# Designing an antibody Fv against an anti-sigma factor antagonist

Target, an anti-sigma factor antagonist from Solirubrobacterales: MSLPPHEPPPFSLEQRRAQDGSRVVTVRGEIDLATAPEVQQALGARQDGETALVLDLLGTSFLDSSGIRVLVEAHRHGAAQGVPFRVAGSRPVRELLETTGVAAHLELVDAPPA

Starting Fv, numbered sequentially along each chain: VH: QVQLQESGAEVMKPGASVKISCKATGYTFSLEGLEWMKQRPGGGLEYIGEIYPKLGIIYYNEKFKGKATFTADTSSNTAYMQLSSLTSEDSAVYYCARKTDDGIYWGQGTTLTVSS VL: DIELTQSPATLSVTPGDSVSLSCRASQSVNDHLHWYQQKSHEPPRLLIKYATTRISGIPSRFSGSGSGTDFTLSINSVETEDFGMYFCGQDLKALKTFGGGTKLEIK

Modelled complex:
């Protein structure tokens, strides 16, 4: 058994409604095969009146293929429902999304709304 | 519009392997995933798994691990599914399907018959 | 695994009738429930995505409703081209699953 070169925080997921009406889902830690289902379920849980959905990954150090799939499905869901989907990405996450070509299809923001 | 062309029908003996192809047309960025489904006569649809060729992402339904193997050739926009150790339980129509922003589009299906 | 149960198994109607097809999930799939039509010897075709969003080119007589565990596909004034199989499918979980189907047939 080996530890990762980084010590990621424990996985956690929180939700809140921002002042502009956006629903903000905040994830800390890693998104992988074990945690992606919870993230996907939270993103898919539409709330009445939300003006946008923002996934806050500023505290997320890693996405694997399961995490990328979650982002792709959230993008498609938002497009179908007419609710913008935005991602606030940490530096490692932004680099991963750019390397994979996924960033070109997402709306990346510097921070979640207040 | 025709976006997915699957290989032709196959008749195989038990114990053999078969490779079904699915040629996709159109844009091949990382969001263009391909799913594989099984439909037995008179039965419903069963999800086998999916592949995102440019991302190297592959997911298998646990039921089909060891049975199905996905590969792709991005230069020809062709995905493949190999089914190994064929039995009569594998006789079905196999579909590939392409997820896009505006929906999911299915190939015409490949009929596989496994008989002794 | 999320099991989807469709009812009825067969629905016999006359063109012009209005019908409702049911899909019940064993656990909540939120709005990640999609409806497909399959005619004889054809691949399935997506009709409705995310429970209620009709695909471009699908006639307005098709509509979807529901969320969570109970979903309905409605066909207002069935036309002869509508006969065939109808499946629901969910992709909230990575393991995508489908219902057993409802056959819509001419009375």
């Amino acid at each position: 058994m080996s530890l990762p070169p980084h010590e990621p925080p424990p996985f956690s997921l929180e939700q809140r409604r921002a002042q502009d009406g956006s629903r903000v889902v905040t994830v800390r830690g890693e998104i992988d095969l074990a945690t992606a289902p919870e993230v996907q379920q939270a993103l898919g849980a539409r709330q009445d009146g939300e003006t946008a959905l923002v996934l806050d990954l500023l505290g997320t150090s890693f996405l694997d293929s399961s995490g990328i799939r979650v982002l792709v499905e959230a993008h498609r869901h938002g497009a179908a429902q007419g609710v913008p989907f935005r991602v606030a990405g940490s530096r490692p996450v932004r680099e991963l999304l750019e390397t994979t070509g996924v960033a070109a299809h997402l709306e990346l923001v510097d921070a979640p709304p207040a | 519009q025709v976006q997915l062309q699957e290989s032709g029908a196959e008749v195989m003996k038990p114990g053999a392997s078969v490779k079904i192809s699915c040629k996709a047309t159109g844009y091949t960025f990382s969001l263009e995933g391909l799913e594989w489904m099984k439909q037995r006569p008179g039965g419903g649809l069963e999800y086998i798994g999916e592949i995102y060729p440019k991302l190297g992402i592959i997911y298998y339904n646990e039921k089909f691990k060891g049975k199905a193997t996905f590969t792709a050739d991005t230069s020809s926009n062709t995905a493949y599914m190999q089914l190994s150790s064929l039995t009569s339980e594998d006789s079905a129509v196999y579909y590939c399907a392409r997820k896009t922003d505006d929906g999911i589009y299915w190939g015409q299906g490949t009929t596989l018959t496994v008989s002794s | 695994d999320i099991e989807l149960t469709q009812s009825p198994a067969t629905l016999s109607v006359t063109p012009g009738d209005s019908v409702s097809l049911s899909c019940r999930a064993s656990q909540s799939v939120n709005d990640h429930l999609h409806w497909y039509q399959q005619k004889s010897h054809e691949p399935p075709r997506l009709l409705i995505k995310y429970a209620t969003t009709r695909i471009s080119g699908i006639p307005s007589r098709f509509s979807g409703s529901g969320s969570g565990t109970d979903f309905t596909l409605s066909i207002n004034s069935v036309e002869t081209e509508d006969f065939g199989m109808y499946f629901c499918g969910q992709d909230l979980k990575a393991l995508k699953t489908f219902g057993g189907g409802t056959k819509l047939e001419i009375k």

All complexes here are modelled, and the binding outcomes drawn from them are predictions, not measurements.

## Round 1

Is binding to the target preserved in the light D31N/K96A variant?

Prediction: Preserved and greatly improved, so this variant replaces the starting design as the reference.

In CDR-L1, light Asp31 hydrogen-bonds to target His77, whereas the neutral Asn31 bonds to target Gln81. Light position 96 has no steady target contact either way. Elsewhere, heavy Tyr52 and Asp101 gain packing on target Val72 and Ala80 respectively, and light Asp91 no longer sits near the like-charged target Glu73. The interface seems to settle differently, but neither mutation can be credited alone.

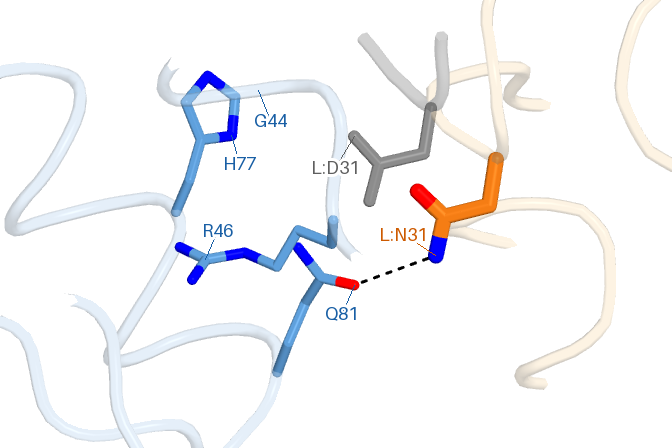
Light D31N near target His77 and Gln81, with the old side chain gray, the new one orange and target residues blue. Only one of the repeated predictions is pictured each time, with dashes for its possible hydrogen bonds; only those that persist from model to model count as bonds in the text.

## Round 2

True or false: light N30L/Y50N/K93M would boost affinity for the target.

Prediction: False; affinity falls sharply, and the reference stays.

In the reference, light Asn30 rests against target Ala45, and light Lys93 hydrogen-bonds to target Gln41. Light Tyr50 bonds to target His77 while covering His77, Ala80 and Gln81. The variant cannot be placed reliably, so its contacts are unknown. Asparagine is probably too small to replace the ring, and methionine lacks lysine's hydrogen-bond donor.

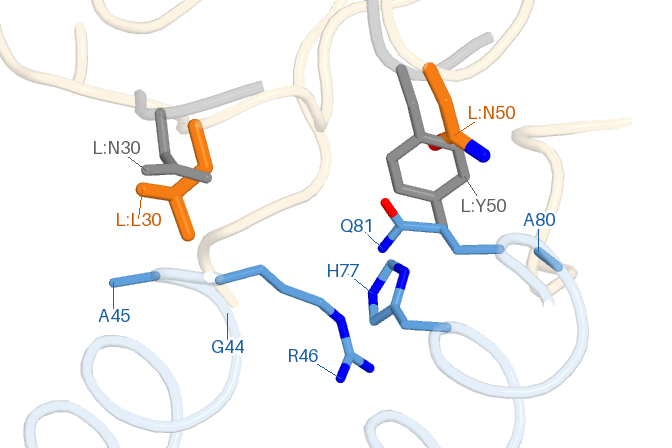
Light N30L/Y50N overlaid on the reference pose, near target Ala45, His77, Ala80 and Gln81.

## Round 3

True or false: compared with the reference, light H32K/K49Y changes binding very little.

Prediction: False; binding deteriorates badly, and both mutations are discarded.

Light His32 lies against target Gly44 and His77, and light Lys49, a framework residue, hydrogen-bonds to the backbone of target Ala80. No dependable complex emerges for the variant. A flexible, charged lysine may fit poorly where a flat ring sat, and tyrosine may miss the backbone bond.

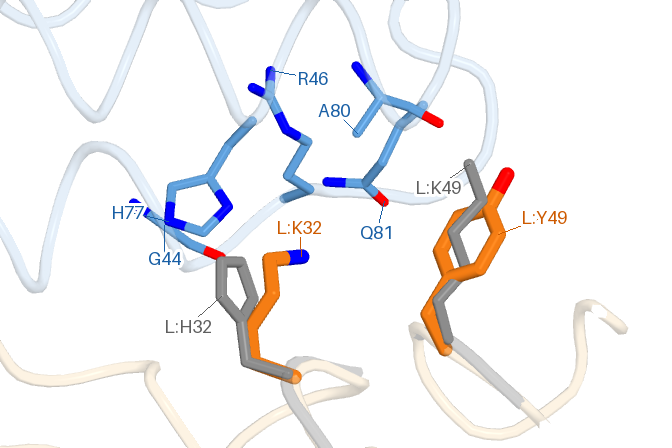
Light H32K/K49Y overlaid on the reference pose, near target Gly44, His77 and Ala80.

## Round 4

Should the variant with heavy L31E/D101N and light H32N bind worse than the reference?

Prediction: Yes, far worse, so it is not kept.

Heavy Leu31 in CDR-H1 nestles against target Val72, Val102 and His105. Heavy Asp101 touches target Ala79 and Ala80, and light His32 meets target Gly44 and His77. The variant's pose is uncertain, but burying a glutamate beside two valines is plausibly costly, as is losing the ring at light 32.

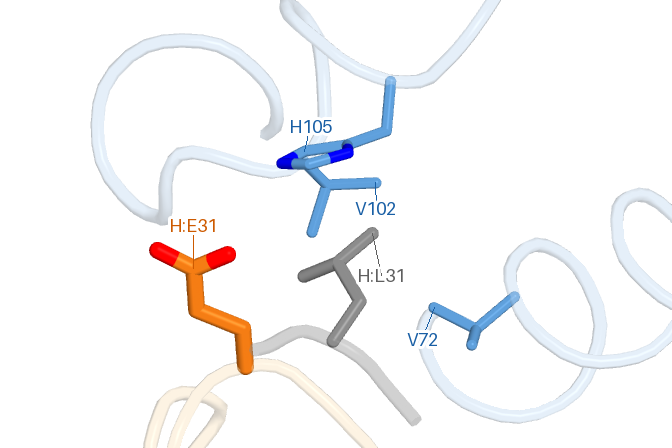
Heavy L31E overlaid on the reference pose, near target Val72, Val102 and His105.

## Round 5

Light D91T/K93T/A94T: good idea or bad idea for binding?

Prediction: Bad idea; binding drops steeply, and the reference stands.

In the reference's CDR-L3, light Asp91 forms a salt bridge with target Arg76, light Lys93 bonds to target Gln41, and light Ala94 grazes target Gln40 and Arg69. The variant has no trustworthy pose. Neutral threonine cannot maintain a salt bridge, which may account for part of the loss.

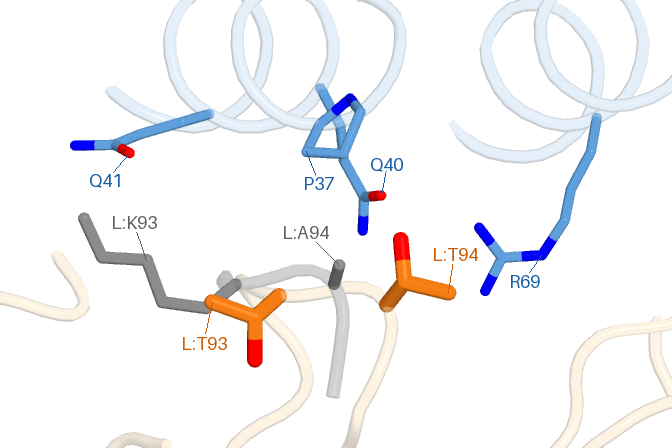
Light K93T/A94T overlaid on the reference pose, near target Gln40, Gln41 and Arg69.

## Round 6

Would dropping the variant with heavy D101Q and light D91Q mean missing a better binder?

Prediction: No, drop it; binding declines severely.

Heavy Asp101 in CDR-H3 contacts target Ala79 and Ala80, while light Asp91 pairs with target Arg76. Glutamine lengthens both side chains and removes their charge. The new contacts cannot be read with confidence, but target Arg76 presumably loses its acidic partner.

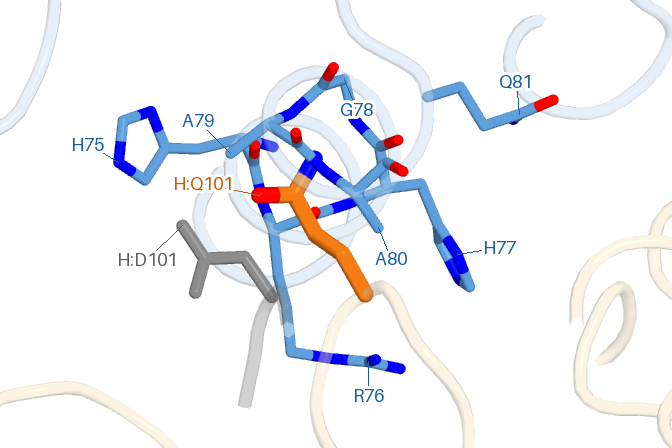
Heavy D101Q overlaid on the reference pose, near target Arg76, Ala79 and Ala80.

## Round 7

Is binding preserved with heavy Y52K and light D91S?

Prediction: No, it is greatly reduced, and the reference is unchanged.

Heavy Tyr52 in CDR-H2 lies across target Arg69 and Val72 and hydrogen-bonds to target Glu73. The variant finds no convincing placement. Lysine would bring a positive charge near target Arg69, and serine at light 91 would forfeit the salt bridge to target Arg76. Either could be responsible.

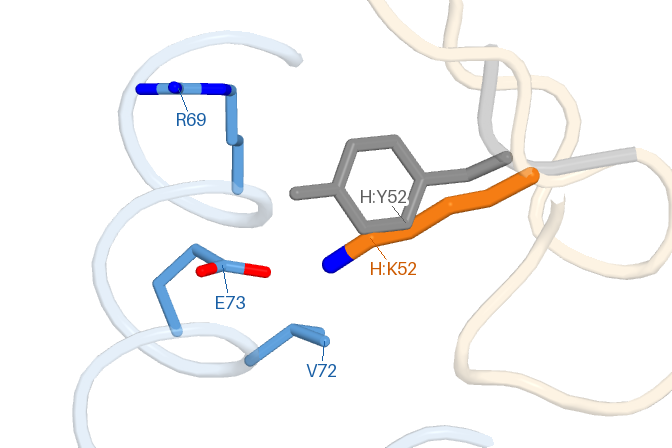
Heavy Y52K overlaid on the reference pose, near target Arg69, Val72 and Glu73.

## Round 8

True or false: heavy Y52E with light Y50R/K93T would raise affinity.

Prediction: False; affinity drops a long way, and none is retained.

This removes heavy Tyr52 from target Arg69, Val72 and Glu73, light Tyr50 from target His77, Ala80 and Gln81, and light Lys93 from target Gln41. The resulting pose is unresolved. Variants with either charge at heavy 52 now fare poorly, suggesting that the ring matters, although accompanying mutations cloud the comparison.

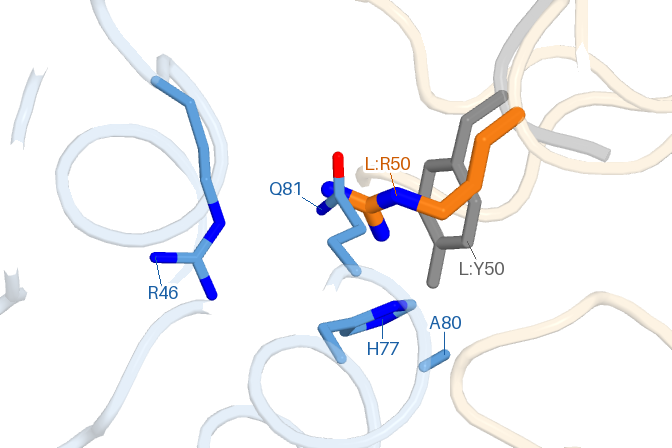
Light Y50R overlaid on the reference pose, near target His77, Ala80 and Gln81.

## Round 9

True or false: light K49F/A94N leaves binding close to that of the reference.

Prediction: False; binding weakens, so the reference remains.

Light Phe49 leans on target Ala80 but cannot make the backbone hydrogen bond that Lys49 provides. Light Asn94 gains a bond to target Arg69, which Ala94 only brushes. Meanwhile, light Tyr50 loses its bond to target His77. The losses around CDR-L2 appear to outweigh the gain.

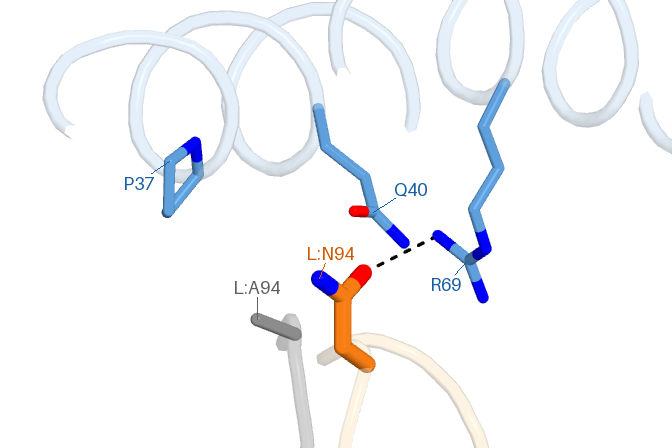
Light A94N with target Pro37, Gln40 and Arg69.

## Round 10

Should the light H32F/L95P variant bind worse than the reference?

Prediction: No, it should bind better, and it becomes the reference.

Light Phe32 sits against target Gly44 and His77 just as histidine does, and light 95 has no steady target contact before or after. Light Lys93 loses its bond to target Gln41, and heavy Tyr59 its packing on target Arg69, so the contacts do not explain the gain. A more hydrophobic ring or a proline-stiffened CDR-L3 might contribute.

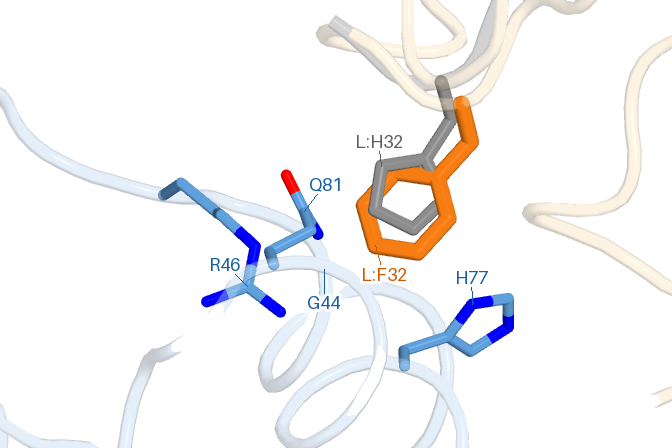
Light H32F with target Gly44, Arg46 and His77.

## Round 11

Heavy L55I with light F32Y: good idea or bad idea for binding?

Prediction: Good idea; affinity rises, and both mutations carry forward.

Heavy Ile55 keeps leucine's hydrophobic contact with target Val102. Light Tyr32 retains the ring's packing on target Gly44 and His77 and also reaches target Arg46, while heavy Tyr59 regains target Arg69. The broader packing may help, though neither mutation is tested alone.

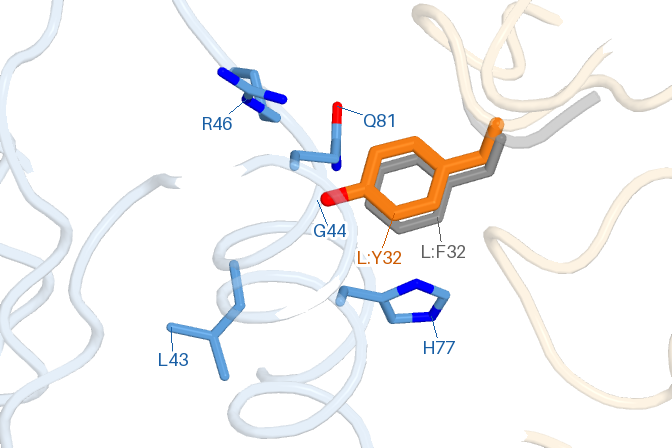
Light F32Y with target Gly44, Arg46 and His77.

## Round 12

Would leaving out heavy E50Q/Y52N mean missing a better binder?

Prediction: No, leave it out; binding is far weaker.

Heavy Glu50 forms a salt bridge with target Arg69 but also lies near the like-charged target Glu73. Glutamine would remove both attraction and repulsion, while heavy Asn52 would give up the ring that covers target Arg69 and Val72. With no reliable pose, a loosened hold on this helix is only an inference.

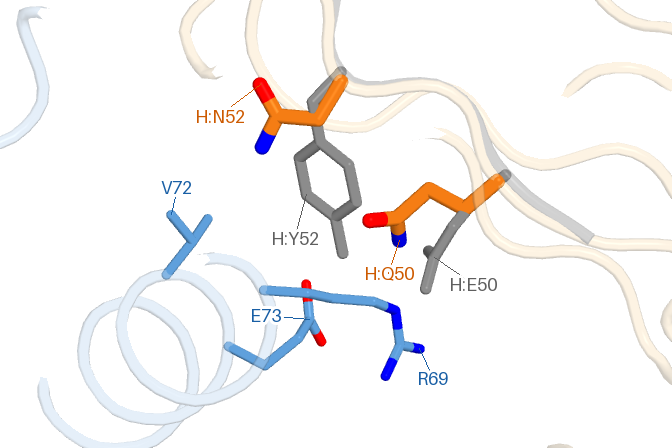
Heavy E50Q/Y52N overlaid on the reference pose, near target Arg69, Val72 and Glu73.

## Round 13

Is binding preserved with heavy Y59N and light N30H/K93L?

Prediction: Preserved and improved, making this the new reference.

Light Asn30 contacts target Arg46 in the previous reference. His30 instead hydrogen-bonds to the side chain and backbone of target Gln41 and rests on target Gly44 and Ala45. Light Gln27 and Ser28 also gain bonds to that glutamine. Light Leu93 fits against target Pro37 and Gln40, whereas lysine only skims the surface. Together, these gains seem to outweigh heavy Asn59's fainter contact with target Arg69.

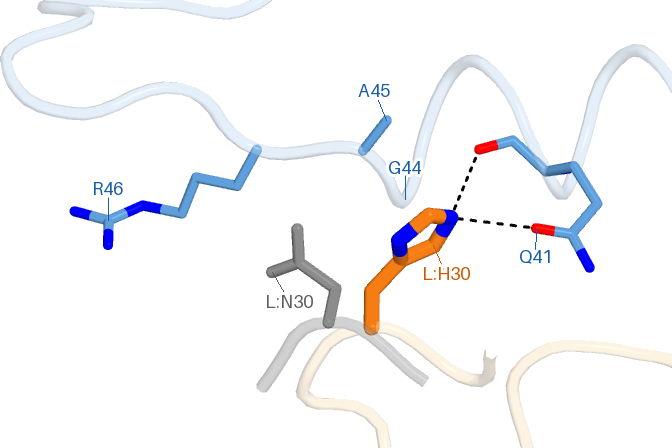
Light N30H with target Gln41, Gly44, Ala45 and Arg46.

## Round 14

True or false: light Y50Q/L93I would boost affinity.

Prediction: False; affinity falls steeply, and the reference holds.

Light Gln50 hardly reaches target Ala80 and Gln81, and loses tyrosine's packing and hydrogen bond with target His77. Light Ile93 keeps leucine's contacts and adds target Gln41. The missing tyrosine is therefore the likelier cause, consistent with rounds 2 and 8.

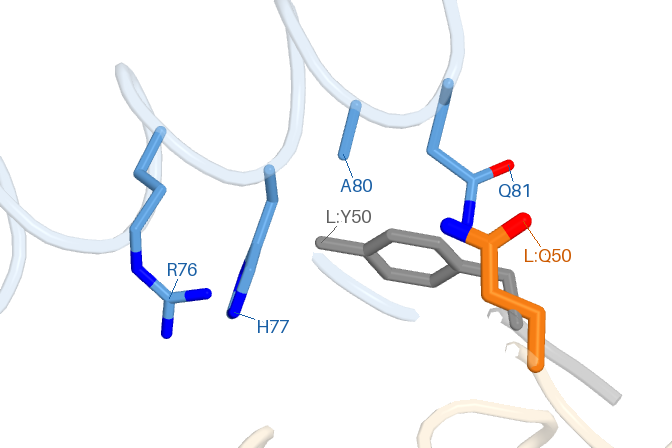
Light Y50Q with target His77, Ala80 and Gln81.

## Round 15

True or false: heavy Y52I with light L92K makes little difference to binding.

Prediction: False; binding deteriorates greatly, and the variant is set aside.

Heavy Ile52 only grazes target Val72 and Arg76, losing tyrosine's packing and its hydrogen bonds to target Arg69 and Glu73. Heavy Lys99 loses its salt bridge to target Glu73, although heavy Glu50 gains one to target Arg76. Light Lys92 keeps leucine's backbone bond to target Gln40 and adds contact with target Gly44. Hydrophobicity alone seems insufficient at heavy 52.

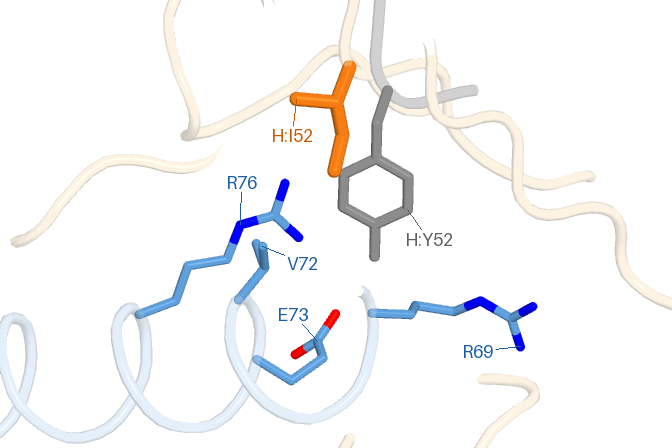
Heavy Y52I with target Arg69, Val72, Glu73 and Arg76.

## What this target wants from a binder

The best design comes from round 13 and is predicted to bind far better than the start. It carries heavy L55I/Y59N and light N30H/D31N/H32Y/K93L/L95P/K96A.

Final sequence: VH: QVQLQESGAEVMKPGASVKISCKATGYTFSLEGLEWMKQRPGGGLEYIGEIYPKIGIINYNEKFKGKATFTADTSSNTAYMQLSSLTSEDSAVYYCARKTDDGIYWGQGTTLTVSS VL: DIELTQSPATLSVTPGDSVSLSCRASQSVHNYLHWYQQKSHEPPRLLIKYATTRISGIPSRFSGSGSGTDFTLSINSVETEDFGMYFCGQDLLAPATFGGGTKLEIK

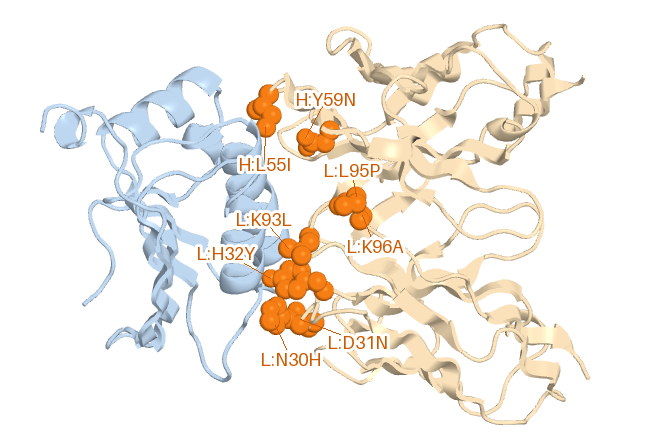
The final complex, with the target pale blue, the binder pale orange and side chains that differ from the start as orange spheres.

Because mutations always come in groups, preferences at single positions are inferred. The predictions favor rings against the target's helices: tyrosine at heavy 52 for target Arg69, Val72 and Glu73, tyrosine at light 50 for target His77, Ala80 and Gln81, and tyrosine or phenylalanine at light 32 for target Gly44 and His77.

They also favor matched charges, pairing heavy Glu50, heavy Lys99 and light Asp91 with target Arg69, Glu73 and Arg76 respectively. Aliphatic side chains suit heavy 31, 55 and 57, around target Ile68, Val72 and Val102, and light 93, beside target Pro37. Light His30, Asn31 and Lys49 supply hydrogen bonds to target Gln41, Gln81 and the Ala80 backbone.

The predictions argue against replacing those rings with non-aromatic side chains, neutralizing the salt-bridging acids, or placing a negative charge at heavy 31 beside the target's valines.